Target, a J domain-containing protein from rosids: MQGDEARLLLGFPPDSRPTPSQIKAAYRKKVWESHPDLFPVHQKPSAESKFKLIAEAYACLQSGNSPTFICF

Starting nanobody (numbered sequentially, not by an antibody scheme): QVQLVESGGGLVRPGGSLRLSCAASGSLSEDSYMGWYRQAPGKQRELVARILDDDLINYADSVKGRFTISRDNAKNAVYLQMNSLKPEDTAVYYCNAGELLDTSISYWGQGTQVTVSS

Folding the sequences together gives this model.
């Protein structure tokens, strides 16, 4: 995914330059909200997919902090 | 590994109060959460409350306004203040701890019985 997509998934504006601590705080909040244990059984697969997307976004922003940086 | 020990369960009349306590034997990370689940006979285990820190708390809708979760990181302990108890709150209450950033890590207590009955 691109760095702009990762920022949006973590709740940052496009073209923003959040600090590493701001990125971690947003990641912690997003993971807290999307944890599969919070959802009924029929919603757990969707919650797990969102949880994985948020984890990928966090890993992406740890790899680079450029809006055009492409994460694997 | 981390072991969790619950206490504070018991028998109480409707409208009464109980305070559950859970202590962890071992180190939990700064990204650890703690919480309470409950299971009534013949039902699935359900979330009651969980806490990461003072700003990140979840409650089940059925307990909002009646139950308060709190955490003491210095003691590695989590507490559940249960007020205005109803017969529907009757269950085994389990302490839970896990790592926010590693969903494969989860610890469970043995459970403490809470019975709300006339």
């Amino acid at each position: 995914m691109q760095g702009d997509e990762a920022r949006l998934l973590l709740g940052f504006p496009p073209d923003s330059r959040p600090t590493p601590s701001q990125i971690k705080a947003a990641y912690r909040k997003k993971v807290w909200e999307s944890h599969p244990d919070l959802f009924p059984v029929h919603q757990k697969p969707s919650a797990e997919s969102k949880f994985k997307l948020i984890a990928e976004a966090y890993a992406c922003l740890q790899s680079g902090n450029s809006p055009t940086f492409i994460c694997f | 590994q981390v072991q969790l020990v619950e206490s504070g369960g018991g028998l109480v009349r409707p409208g009464g109060s109980l305070r559950l306590s859970c202590a962890a034997s071992g180190s939990l990370s700064e990204d650890s959460y703690m919480g309470w689940y409950r299971q009534a006979p013949g039902k699935q285990r359900e979330l009651v409350a969980r806490i990461l820190d003072d700003d990140l708390i979840n409650y089940a809708d059925s307990v909002k306004g009646r139950f308060t979760i709190s955490r003491d990181n210095a003691k590695n302990a989590v507490y559940l203040q249960m007020n205005s108890l109803k017969p529907e709150d009757t269950a085994v209450y389990y302490c839970n701890a896990g790592e926010l950033l590693d969903t494969s890590i989860s610890y469970w207590g043995q459970g403490t019985q809470v019975t709300v009955s006339s």

Every structure and binding outcome here is a prediction from a modeled interface, not a measurement.

## Variant 1: L100F

Binder Leu100, in CDR3, lay against the target's Arg28, Val31 and Trp32. With L100F, predicted binding was weaker, and the starting design remained the baseline. The complex could not be modeled with confidence, so phenylalanine's contacts were unknown. A rigid ring may have fitted poorly where leucine had nestled.

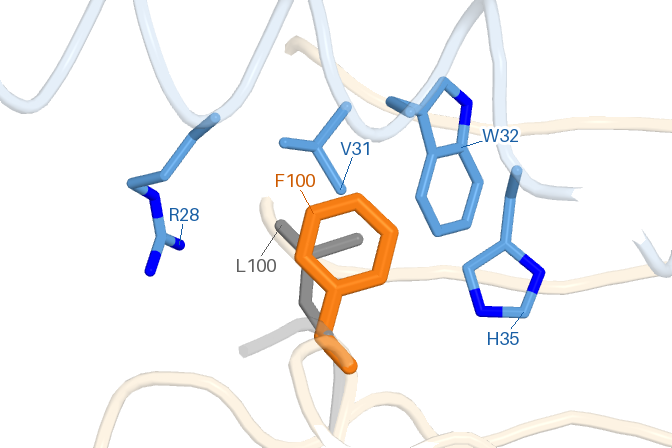
L100F near target Arg28, Val31, Trp32 and His35, with the old side chain gray, the new one orange and target residues blue. These views use one predicted model apiece and draw its polar contacts as dashes; the text follows the consensus of the predictions, so the two can differ.

## Variant 2: D53G and L101N

Asp53 in CDR2 formed a salt bridge with target Arg28, and Leu101 in CDR3 rested on target Tyr27. Together, D53G and L101N left predicted binding essentially unchanged, and neither was kept. Gly53 made no lasting contact, but binder Asp55 paired with Arg28, and Asn101 hydrogen-bonded to Tyr27. These substitute interactions probably covered the losses.

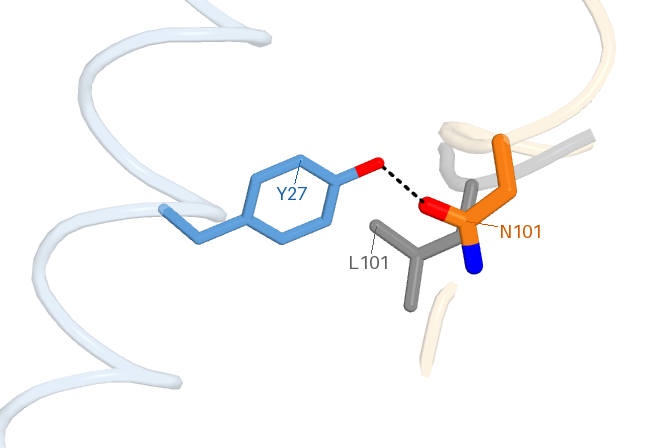
L101N beside target Tyr27.

## Variant 3: L52V and N58F

In CDR2, Leu52 touched target Arg28 and Trp32, while Asn58 hydrogen-bonded to Trp32 and lay against both it and Leu38. The variant carrying L52V and N58F was about equal to the baseline in predicted binding and was set aside. Val52 reached only Trp32, and Phe58 kept the packing without the hydrogen bond. Binder Arg50 gained a salt bridge to target Asp37 but left Leu38, and binder Tyr33 left Trp32. Gains and losses apparently canceled.

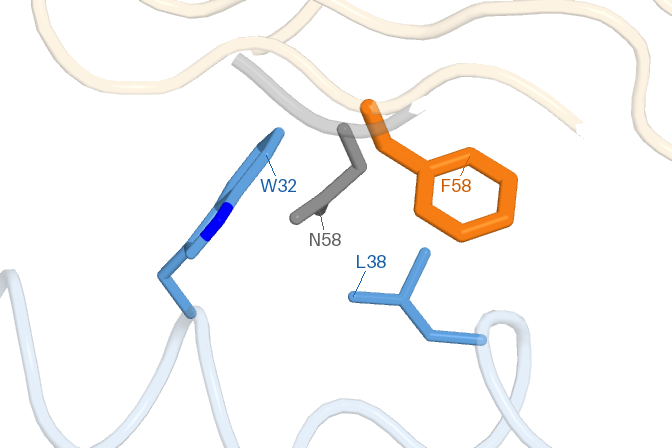
N58F with target Trp32 and Leu38.

## Variant 4: S104G

Ser104 in CDR3 had no consistent contact with the target. S104G gave a better predicted binder and became the baseline. The Gly104 backbone hydrogen-bonded to target Asp37, the backbones of binder Glu99 and Leu100 bonded to target His35, and binder Tyr33 reached target Leu38. Glycine's small size and conformational freedom likely let CDR3 settle against this target loop.

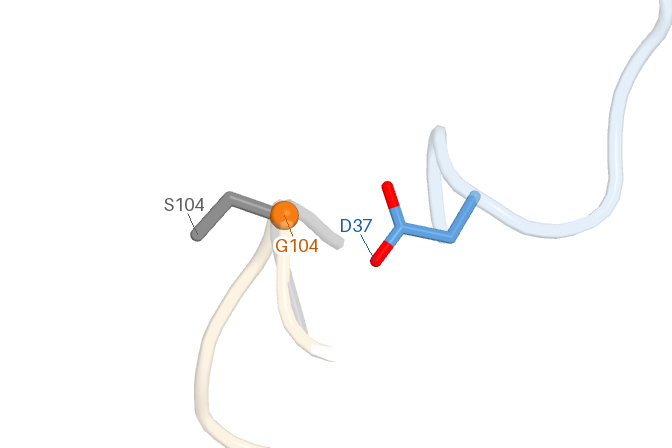
S104G near target Asp37, with the old binder laid onto the new pose.

## Variant 5: Y33R and E99N

Tyr33 in CDR1 contacted target Trp32 and Leu38, and Glu99 in CDR3 bonded through its backbone to target His35. Predicted binding was reduced by Y33R with E99N, so the baseline stood. Arg33 formed a salt bridge with target Asp37, but Asn99 only grazed His35 and binder Gly104 lost its bond to Asp37. New hydrogen bonds from binder Glu30 to Arg28 and Arg50 to Trp32 did not compensate. Lost aromatic packing, a loosened CDR3 or both could have been responsible.

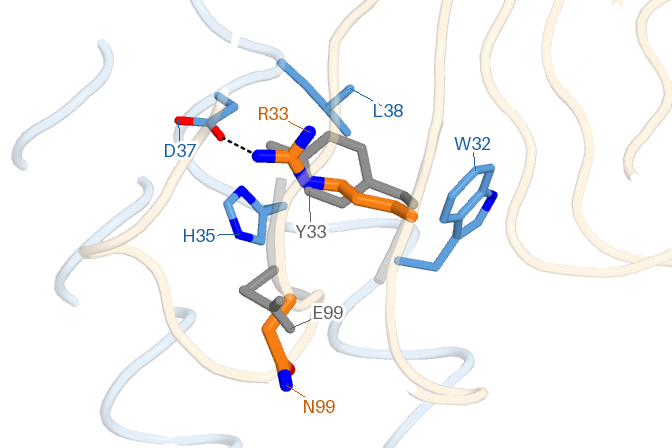
Y33R and E99N with target Trp32, His35, Asp37 and Leu38.

## Variant 6: L101Y

Binder Leu101 still rested on target Tyr27. L101Y made no real difference to predicted binding and was not adopted. The tyrosine touched target Val31 as well as Tyr27, so there seemed to be room for a ring, although the wider contact brought no evident benefit on this baseline.

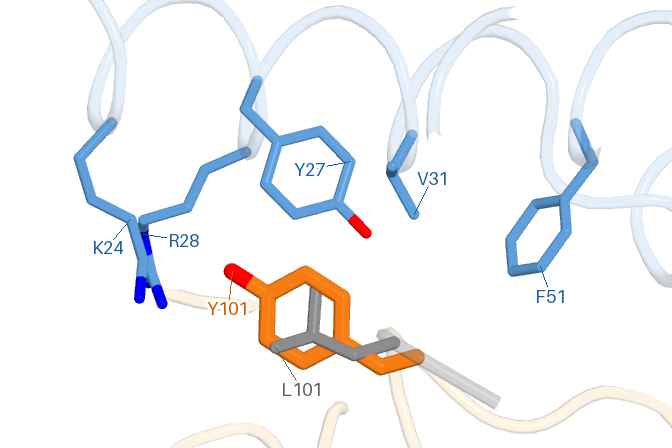
L101Y among target Lys24, Tyr27, Arg28, Val31 and Phe51.

## Variant 7: Y33F and D102Q

Binder Tyr33 lay against target Trp32 and Leu38, and the backbone of Asp102 in CDR3 bonded to target His35. With Y33F and D102Q, predicted binding was stronger, and both entered the baseline. Phe33 touched only Trp32, Gln102 kept the backbone bond, and binder Arg50 gained a hydrogen bond to the Trp32 backbone. Removing a hydroxyl or a charge may have eased burial, but the contacts did not show which edit mattered.

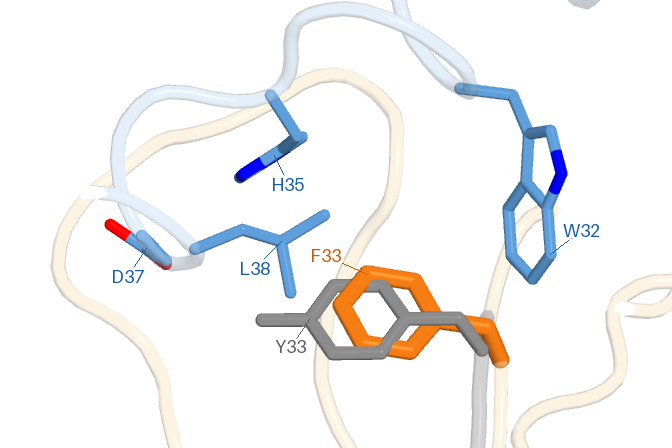
Y33F with target Trp32, His35, Asp37 and Leu38.

## Variant 8: T103P

Thr103 in CDR3 sat against target Pro36 and Phe51. Predicted binding held level with T103P, and the baseline kept threonine. Proline added contact with target His35, while neighboring Gln102 lost its backbone bond to that residue, plausibly an even trade.

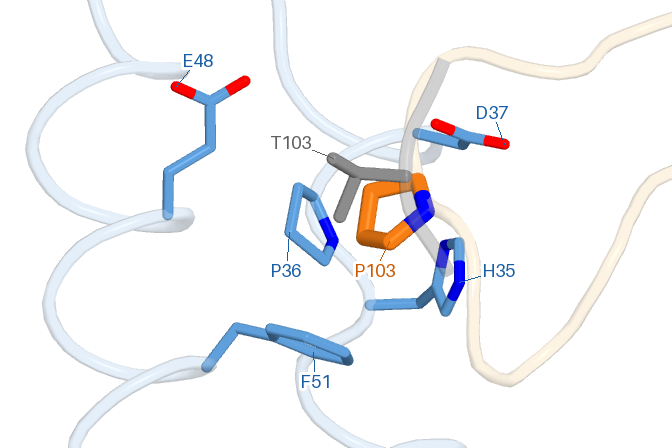
T103P near target His35, Pro36, Asp37, Glu48 and Phe51.

## Variant 9: L100Y

Binder Leu100 now combined packing against target Arg28, Val31 and Trp32 with a backbone bond to His35. L100Y produced a far poorer predicted binder and was dropped. As with phenylalanine, no reliable bound structure emerged. The two results suggested a site too confined for an aromatic ring.

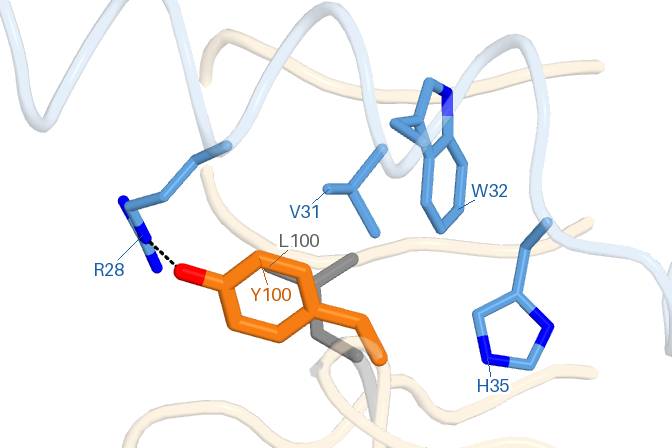
L100Y with target Arg28, Val31, Trp32 and His35.

## Variant 10: N58D

Binder Asn58 touched target Trp32 and hydrogen-bonded to it. After N58D, predicted binding was much the same, and the edit was not retained. Aspartate made only marginal contact with Trp32. Since phenylalanine had also been tolerated in variant 3, position 58 probably contributed little.

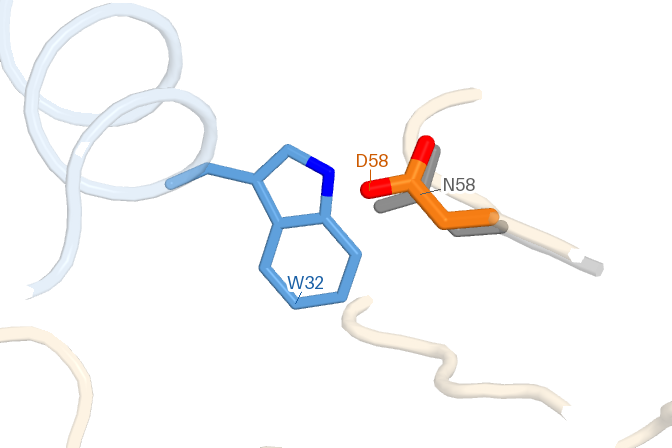
N58D beside target Trp32.

## Variant 11: L52M

Binder Leu52 lay against target Arg28 and Trp32. The L52M variant was a poorer predicted binder, so leucine stayed. Methionine touched the same residues, leaving the contacts no help in explaining the drop. Its longer, more flexible chain may have fitted less snugly than branched leucine or the valine tolerated in variant 3.

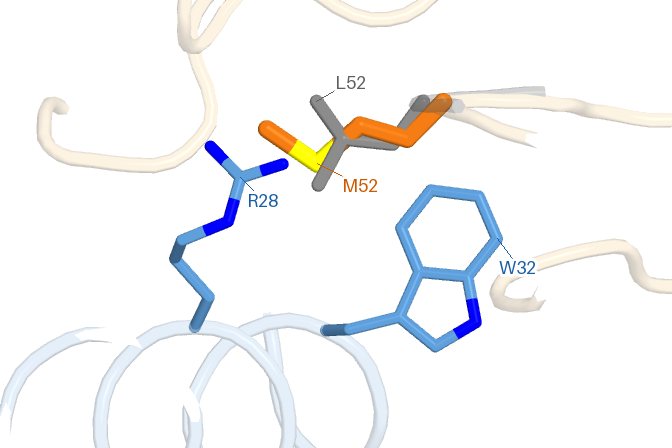
L52M with target Arg28 and Trp32.

## Variant 12: Q102N and G104D

The backbones of binder Gln102 and Gly104 bonded to target His35 and Asp37, respectively. Q102N with G104D reduced predicted binding, and both were discarded. Neither new residue held a contact, and binder Leu100 lost its bond to His35, although Thr103 now touched that histidine. Aspartate may have crowded the loop or been repelled by Asp37, but its effect could not be separated from that of Q102N.

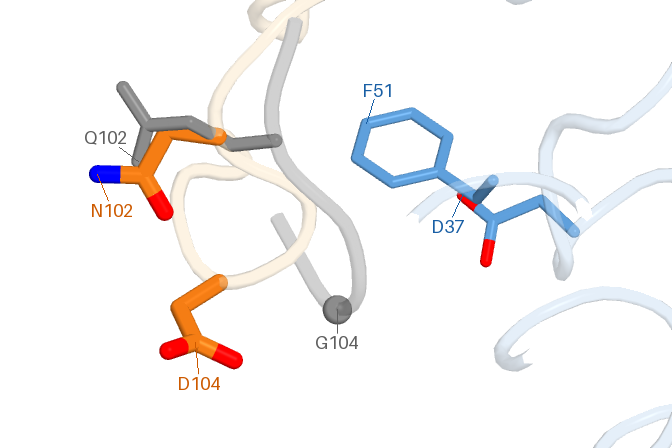
Q102N and G104D near target Asp37 and Phe51.

## Variant 13: L101Y

L101Y again replaced the leucine resting on target Tyr27, now on a baseline containing Phe33 and Gln102. Predicted binding improved, and the edit was carried forward. Tyr101 lay against Tyr27 and Val31 as in variant 6, but also hydrogen-bonded to target Arg28. The intervening edits may have positioned the ring more favorably, so an edit that is neutral in one background can merit another try.

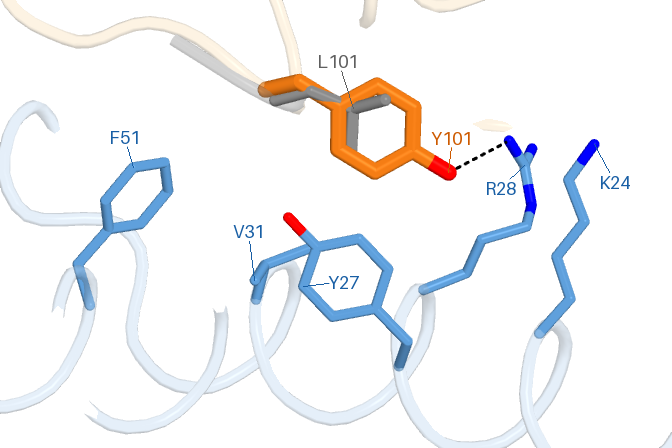
L101Y among target Lys24, Tyr27, Arg28, Val31 and Phe51.

## Variant 14: R50S and T103P

Arg50 in CDR2 touched target Trp32 and Leu38 and bonded to the Trp32 backbone, while Thr103 sat against target Pro36 and Phe51. R50S with T103P made a better predicted binder, which became the baseline.

Ser50 touched only Trp32, and Pro103 added His35. Binder Phe33 reached Leu38, and framework Tyr37 hydrogen-bonded to the backbone of target Asp37. Meanwhile, binder Asn58 left Trp32 and Tyr101 lost its bond to Arg28. Removing the bulky arginine may have let the target loop approach the framework. However, R50S was never tried alone, and T103P had been neutral only on an earlier baseline, so neither could take sole credit.

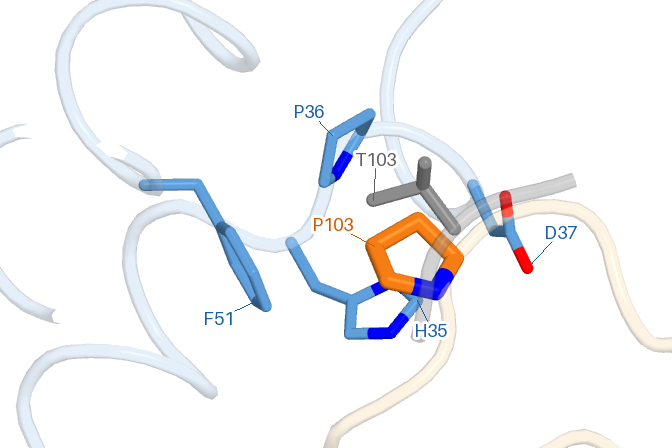
T103P with target His35, Pro36, Asp37 and Phe51.

## Variant 15: F33N and Y101L

Binder Phe33 contacted target Trp32, His35 and Leu38, and Tyr101 covered target Tyr27 and Val31. Predicted binding was much weaker with F33N and Y101L, and the baseline kept both rings. Asn33 retained only Trp32, and Leu101 only Tyr27. Reduced nonpolar coverage at both sites was the likely cause, though each edit's share was unknown.

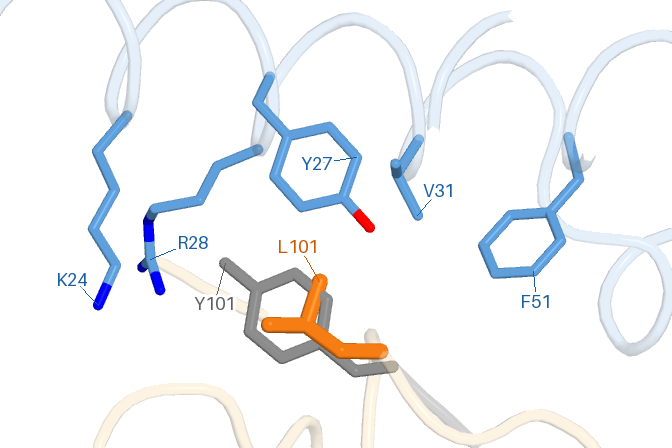
Y101L among target Lys24, Tyr27, Arg28, Val31 and Phe51.

## Variant 16: G104V

Binder Gly104 bonded through its backbone to target Asp37. G104V sharply reduced predicted binding and was rejected. Valine merely brushed His35 and Asp37. Binder Leu100 and Pro103 lost their interactions with His35, and Phe33 left Leu38, although Gln102 regained its backbone bond to His35. Together with the serine and aspartate results, this suggested that a side chain here kept CDR3 from seating closely.

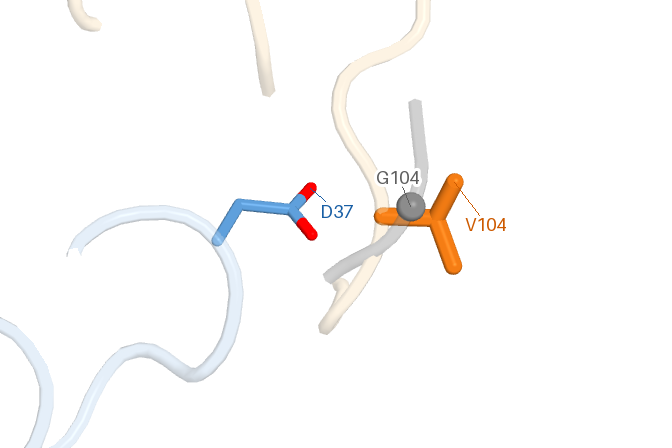
G104V beside target Asp37.

## The final design

The best design was variant 14, which carried Y33F, R50S, L101Y, D102Q, T103P and S104G. Its interface was modeled with confidence, and it was a far better predicted binder than the starting nanobody.

Final sequence: QVQLVESGGGLVRPGGSLRLSCAASGSLSEDSFMGWYRQAPGKQRELVASILDDDLINYADSVKGRFTISRDNAKNAVYLQMNSLKPEDTAVYYCNAGELYQPGISYWGQGTQVTVSS

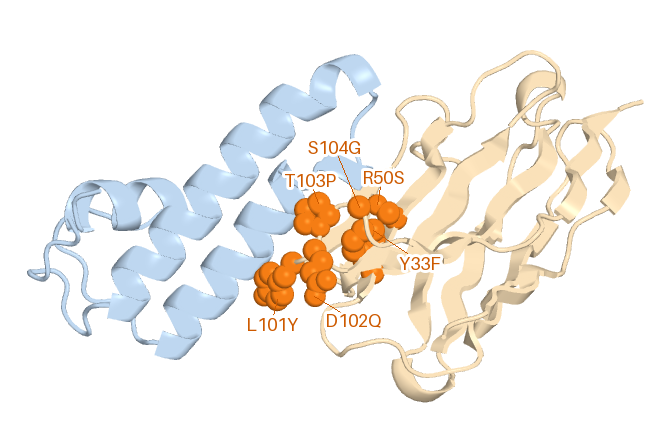
The final complex, with the target pale blue, the binder pale orange and side chains that differ from the start as orange spheres.

## What the predictions favor

The predictions favored nonpolar cover around target Trp32, supplied by binder Phe33, Leu52, Leu56 and Leu100. Leucine was preferred at 100 and 52, and the best designs kept an aromatic ring at 33. Tyrosine at 101 suited target Tyr27 and Val31 in the later backgrounds. Binder Asp31 and Asp53 paired with target Arg28, and a neighboring aspartate appeared able to stand in for Asp53.

Along target His35 to Leu38, the models favored close backbone contact. Glycine at 104 bonded to Asp37, and the backbones of binder Glu99 and Leu100 bonded to His35. Serine at 50 with proline at 103 accompanied framework contacts from Tyr37 and Leu47, with the proline lying against target His35, Pro36 and Phe51. Position 58 was permissive.

The predictions argued against aromatic rings at 100, methionine at 52 and any of the side chains tried at 104. Arginine and asparagine at 33 also looked unfavorable, though each was tried only alongside another edit.